User: The target is the putative FAD-linked sulfhydryl oxidase 347L from Iridoviridae: MTDIDPHIWGPSFWSTYHLYASSYPIHPTPIIMDAARSFVKTIPFTLPCSSCTDHAFAYIKNIQKQDPDLISIVSSKMLFEKFFIDFHNSVNYRLGKPLLPESVARKKWRF

The starting minibinder is: MEIEEIFEKVYEQAEENQKKYGVELSEEELRVFKLIMKAMEGNFKGDKVEFYYDKNGILQVEVIPKSQ

Folding the sequences together gives this model.
């Protein structure tokens, strides 16, 4: 299985995740939170990179150990944005790329 | 590399990874997966992409082709 160069697809994929977080309501309804749970659980399957998939699945499973309903992620816009910032940094850490502090990342991903 | 090759690889890997991890996507998870892929394709093409919630609170994606 030949991996596609991340420089080709990565910027578009990350901007998609952060765009979704940016449109999340400050006070989500239960229906909105259910869609967010579904979004987060499907992230590993949207990535054209097998090691990225393995990392994403483990990352999310580890959160679910203490929070099966992902309440700490989907309960507010601030929490949802933070999840994606932290997830993005976890991938960059594995790849040896620069990490963005939360305040910098929130400014970068304002749409 | 063509956009079709990128997304064909995503779909192939998604199927294989569901087997690898013993995961079957629910009907709602499959719907949301399709919205994610629609948004990613739009963003990759350079189109304007918006996530929004319709009158029933259901997540939707609109892709607006860029004007030239």
């Amino acid at each position: 299985m030949t991996d596609i160069d991340p420089h080709i697809w990565g910027p578009s994929f990350w901007s998609t995740y952060h765009l979704y977080a940016s449109s999340y309501p400050i006070h989500p309804t239960p229906i909105i939170m259910d869609a967010a749970r579904s979004f987060v659980k499907t992230i590993p399957f949207t990535l054209p990179c097998s090691s990225c998939t393995d990392h994403a699945f483990a990352y999310i499973k580890n959160i679910q150990k203490q929070d099966p309903d992902l309440i700490s992620i989907v309960s507010s816009k601030m929490l949802f944005e933070k999840f994606f910032i932290d997830f993005h940094n976890s991938v960059n850490y594995r790849l040896g790329k620069p990490l963005l502090p939360e305040s910098v990342a929130r400014k970068k991903w304002r749409f | 590399m063509e956009i079709e090759e990128i997304f064909e690889k995503v779909y192939e890997q998604a199927e294989e990874n569901q087997k690898k991890y013993g995961v079957e996507l629910s009907e709602e998870e499959l719907r949301v997966f399709k919205l994610i892929m629609k948004a990613m394709e739009g963003n990759f093409k350079g189109d304007k992409v918006e996530f929004y919630y319709d009158k029933n609170g259901i997540l939707q994606v609109e892709v607006i082709p860029k004007s030239q």

Where does it sit?

Expert: Its first helix runs along target I4, P48, F45 and D54, its second covers target F13, T16, F39 and T46, and two strands reach target L19, Y20 and I32. All structures and binding changes here are computed by a model, not measured.

User: What does Q13R do in the binder's first helix? The glutamine touches target P48 and C49 and hydrogen-bonds to the L47 backbone.

Expert: It is predicted to be neutral. Arginine reaches target D3 with a salt bridge and S50 with a hydrogen bond, perhaps just offsetting the lost backbone bond. The parent sequence stays.

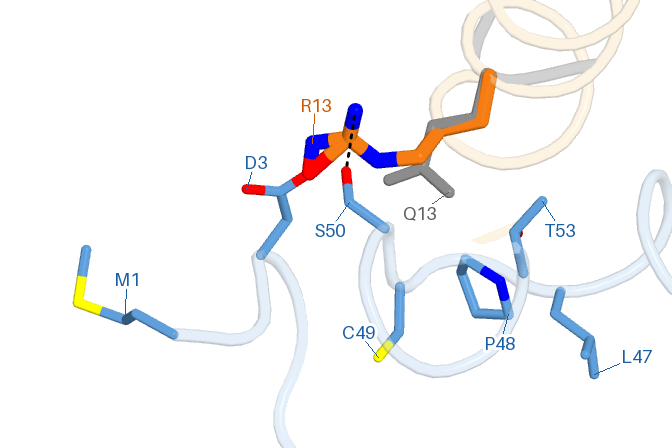
Q13R near target D3, P48 and S50, with the old side chain gray, the new one orange and target residues blue. Only one of the repeated predictions is pictured each time, with dashes for its possible hydrogen bonds; the text goes by what most predictions agree on, which may be fewer bonds.

User: And M40Q/G57Q? Binder M40, in the second helix, lies against target F13, T16, Y17 and T46, while G57, on the second strand, grazes target I31 and I32.

Expert: Predicted affinity increases, and this becomes the parent sequence. Q40 keeps most of the packing and hydrogen-bonds to target Y17 and T46, while Q57 bonds to target T29. Both amides find hydroxyl partners, which plausibly helps, though their shares cannot be separated.

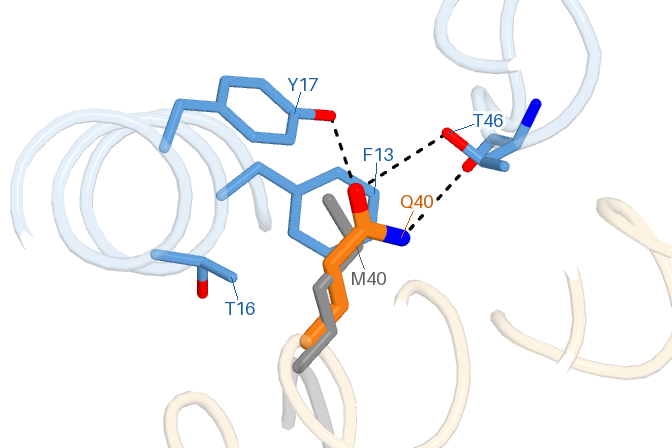
M40Q among target F13, T16, Y17 and T46.

User: What about V10K, where the valine nestles against target T46, L47 and P48?

Expert: That is a predicted loss. Lysine turns toward target I4 and F13 and bonds to the L47 backbone, giving up the valine's packing. This largely nonpolar spot probably suits a compact, uncharged side chain.

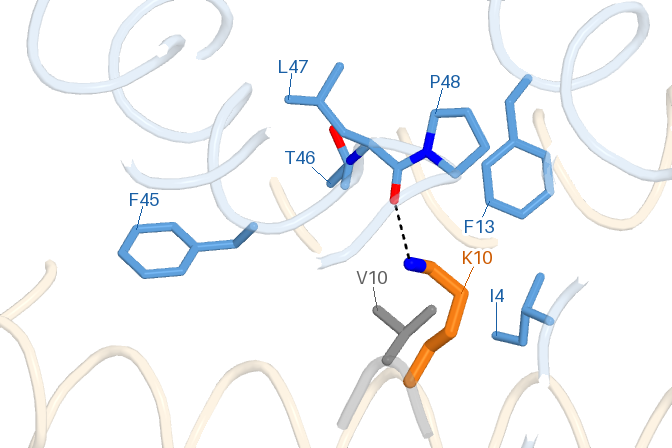
V10K near target I4, F13, T46, L47 and P48.

User: Next door is K9V. The lysine rests on target I4 and P48.

Expert: It is predicted to improve binding and joins the parent sequence. Valine touches the same residues, so the contacts alone don't explain the gain. It may cover these nonpolar groups without the cost of shielding a charge from water.

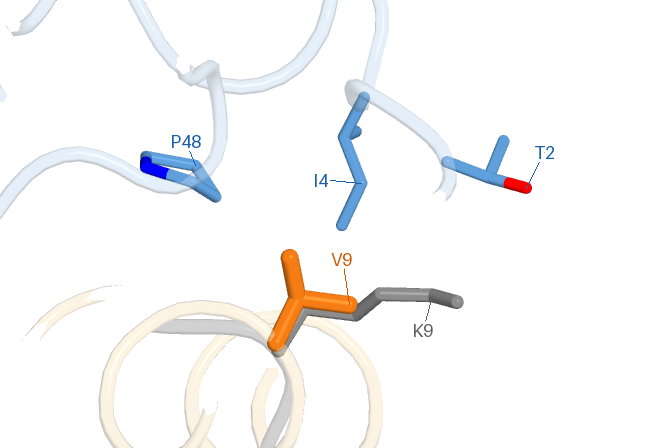
K9V beside target I4 and P48.

User: How does K20R/E29Y/F33I fare? Binder K20 and E29 form salt bridges with target D54 and K41, and F33 lies on target F45 and T46.

Expert: Predicted affinity decreases sharply, and the binder shifts. Both bridges vanish, Y29 bonds to target Y17 and T46, and I33 moves to target T16 and F39. The charge pairs may help hold the helices in place, but no single mutation can be blamed.

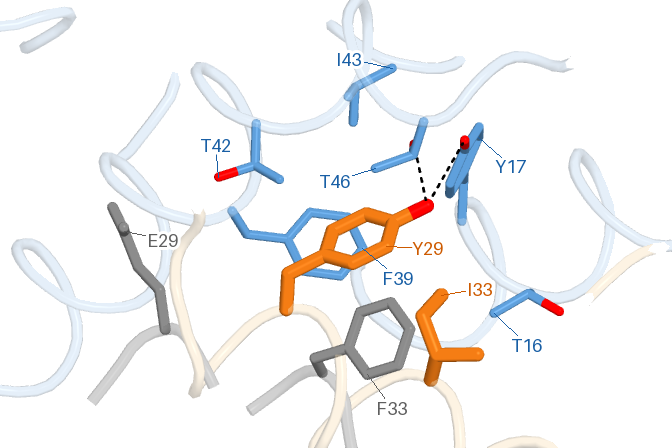
E29Y and F33I near target Y17, F39 and T46, with the old binder laid onto the new pose.

User: What of M1P/V23M? Binder M1 touches target I4, and V23, in the loop between the helices, touches target F45 and F57.

Expert: The pair is predicted to be deleterious. Proline meets target I8 instead, while M23 keeps both aromatic neighbors. The contacts offer no clear cause.

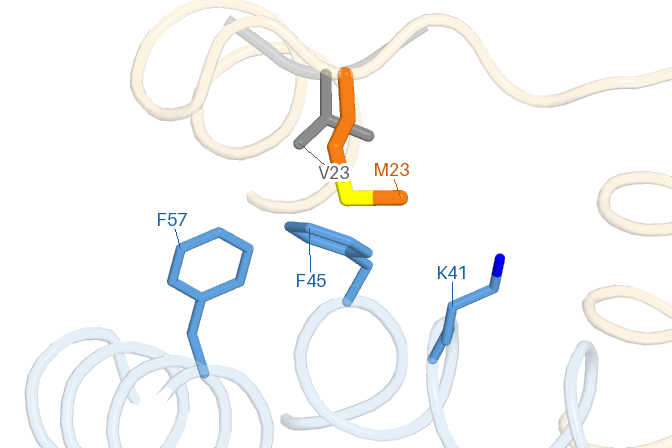
V23M beside target F45 and F57.

User: And N17V/Q57T? Binder N17 lies on target F45 and T53, and Q57 has its bond to target T29.

Expert: Predicted affinity is about unchanged, so neither is kept. V17 has the same partners, and T57 trades the bond for packing on target I31 and I32. That hydrogen bond seems dispensable here.

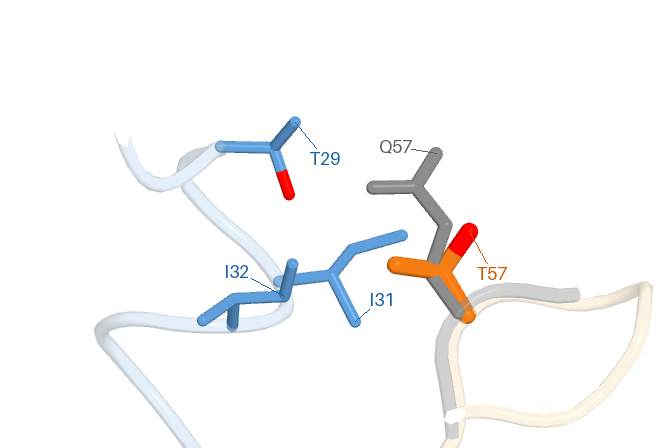
Q57T near target T29, I31 and I32.

User: What happens with E5L/I6Y/V32Y? Binder E5 only brushes target I4, I6 contacts target I4 and P48, and V32 sits on target S38 and F39.

Expert: A large predicted loss. L5 makes no lasting contact, while Y6 adds target W9 and Y32 adds target A35. Binder Q40 loses its bond to target Y17, so the bulky rings may disturb the central fit.

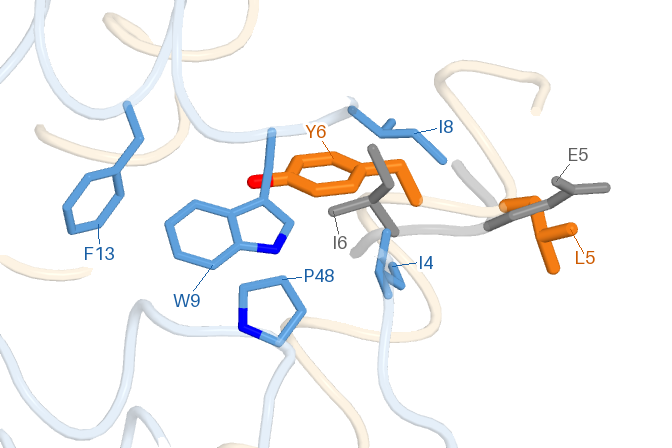
I6Y and E5L near target I4, W9 and P48.

User: Consider A14S/F33L/F44L. Binder A14 touches target F45, F33 touches target F45 and T46, and F44 spans target I8, W9 and S12.

Expert: This is predicted to be beneficial, and all three enter the parent sequence. S14 hydrogen-bonds to the target F45 backbone, L33 rests on target T42, and L44 retains only target S12. Binder I36 also reaches target I43. Smaller side chains may let the helices settle closer, or the new bond may be responsible.

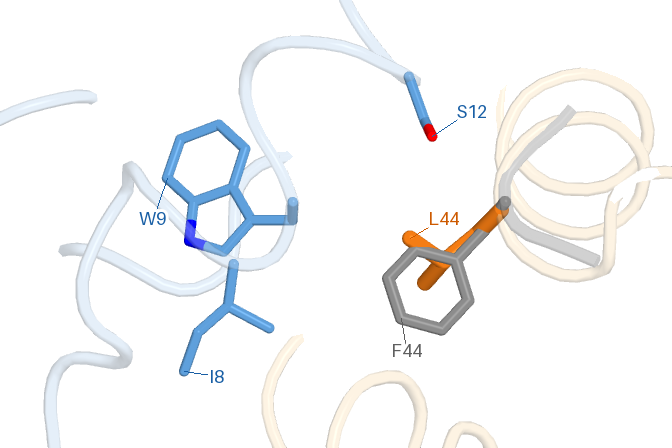
F44L near target I8, W9 and S12.

User: How about E29N/F51M? Binder E29 touches target S38 and pairs with K41, and F51, on the first strand, contacts target T16, L19, Y20 and F39.

Expert: It is predicted to impair binding severely. N29 bonds to target S38 but cannot form the salt bridge, and M51 holds only target L19 and Y20. Losing the charge, the broad ring or both could account for it.

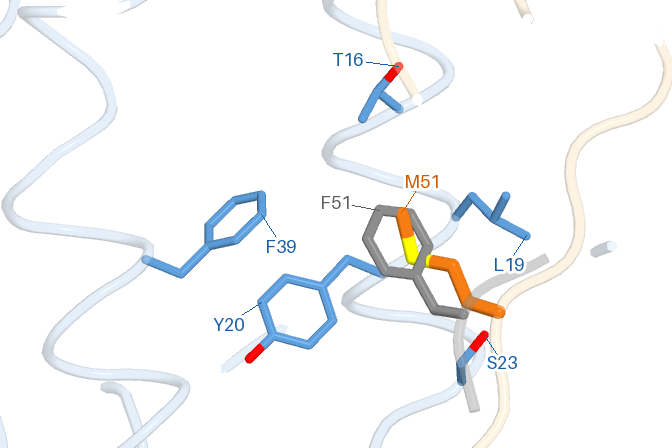
F51M among target T16, L19, Y20 and F39.

User: And N43L, where the asparagine hydrogen-bonds to target T16?

Expert: The prediction is neutral, and N43 stays. Leucine leans on target S15 and T16, so packing can apparently stand in for that bond.

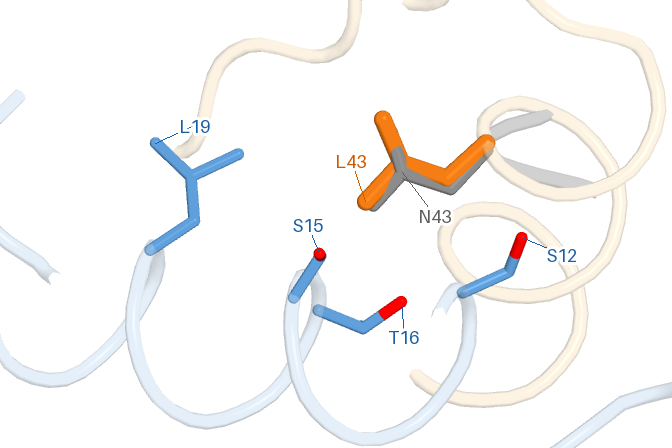
N43L beside target S15 and T16.

User: What does N17E do to the asparagine lying on target F45 and T53?

Expert: Predicted affinity hardly moves, and the parent sequence stands. Glutamate keeps those contacts and bonds to target S50, but approaches the likewise negative target D54, and binder Q13 loses some bonds. These effects may cancel.

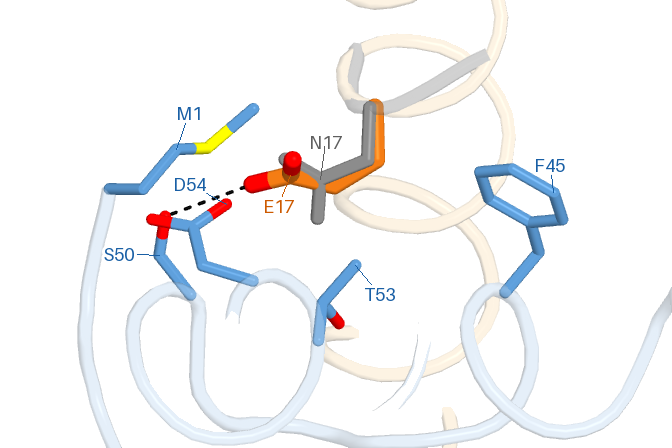
N17E near target F45, S50, T53 and D54.

User: What about Q18N? The glutamine touches target F45.

Expert: Predicted affinity decreases. One carbon shorter, asparagine no longer holds contact with the target, and binder S14 loses its backbone bond. Reach seems to matter here.

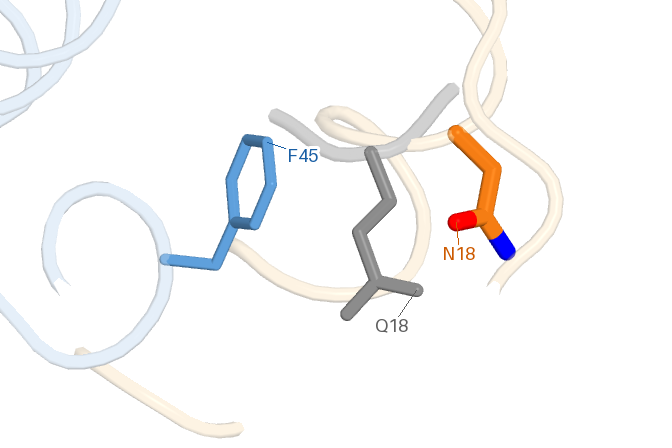
Q18N beside target F45.

User: And Q13F/F51W? Binder Q13 now bonds to target D3 and the C49 and S50 backbone, and F51 sits amid target T16, L19, Y20 and F39.

Expert: Together they are predicted to be neutral and are not kept. F13 replaces the bonds with broad packing on that same stretch. W51 retains all the phenylalanine's partners and bonds to the target T16 backbone, suggesting room for a larger ring.

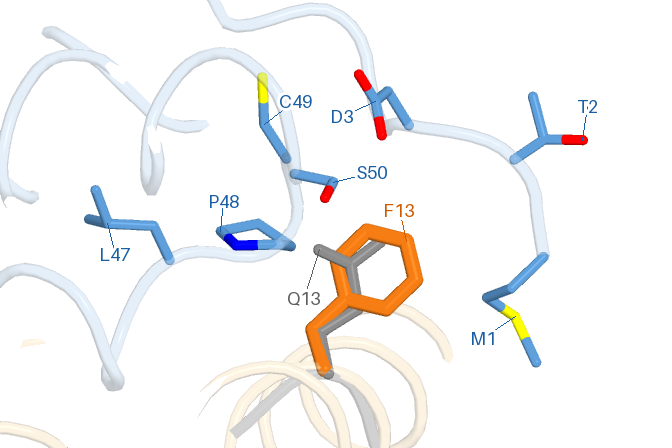
Q13F near target M1, D3, P48, C49 and S50.

User: How does Q13V/V32E/I58S do? Binder Q13 has those same bonds, V32 lies on target S38 and F39, and I58 skims target I31.

Expert: It gives a predicted loss. V13 reaches only target S50, E32 leaves target F39 for A35, and S58 has no stable contact. Valine may be too short, or a charge unwelcome beside the target's ring.

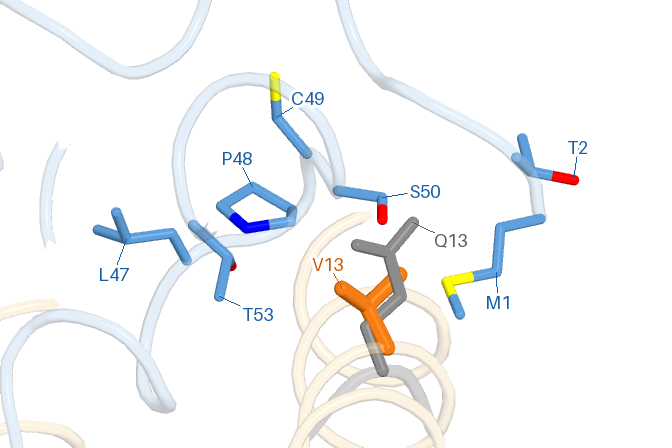
Q13V near target P48, C49 and S50.

User: And N17L/V32M/Q57S? Binder N17 touches target F45 and T53, V32 target S38 and F39, and Q57 target T29, I31 and I32.

Expert: The combination is predicted to be deleterious. L17 keeps its partners, M32 adds target A35, and S57 retains only target I31. Binder Q13 also loses its bonds to target D3 and C49. Position 32 may favor a small side chain, though it never changes alone.

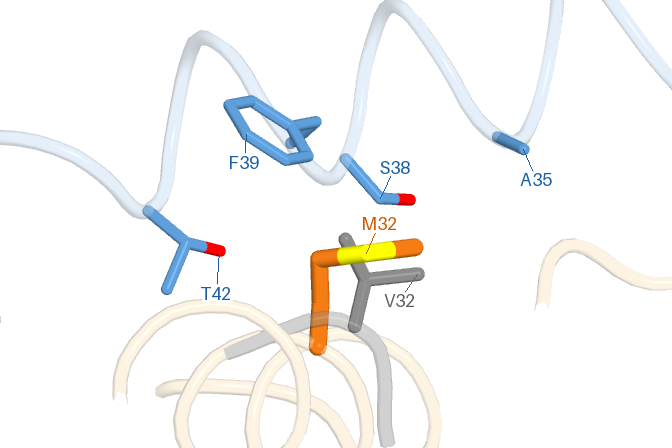
V32M near target A35, S38 and F39.

User: Which design comes out best?

Expert: The one carrying K9V/A14S/F33L/M40Q/F44L/G57Q, a large predicted gain over the start, with a confidently modelled interface: MEIEEIFEVVYEQSEENQKKYGVELSEEELRVLKLIMKAQEGNLKGDKVEFYYDKNQILQVEVIPKSQ

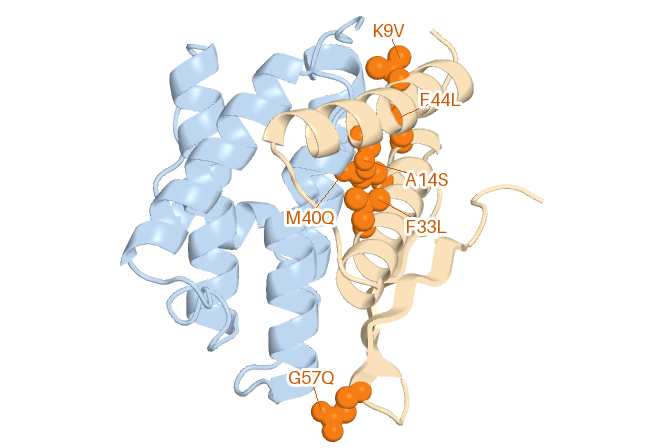
The final complex, with the target pale blue, the binder pale orange and the mutated side chains as orange spheres.

User: So what does this target want from a binder?

Expert: The predictions favor compact nonpolar residues at binder positions 9 and 10 against target P48, and a glutamine at 18 long enough to reach target F45. They favor an aromatic ring at 51 by target Y20 and F39, and an acid at 29 facing target K41, although both inferences rest on combined mutations. Also favored, as groups, are glutamines at 40 and 57, with Q40 bonding to target Y17 and T46, and serine at 14 with leucines at 33 and 44.

Binder positions 13, 17 and 43 look more tolerant, though 13 seems to need reach. The predictions argue against lysine at 10, shortening 18 and, less certainly, enlarging or charging 32. An extra contact is no guarantee of a predicted gain, since it often displaces another.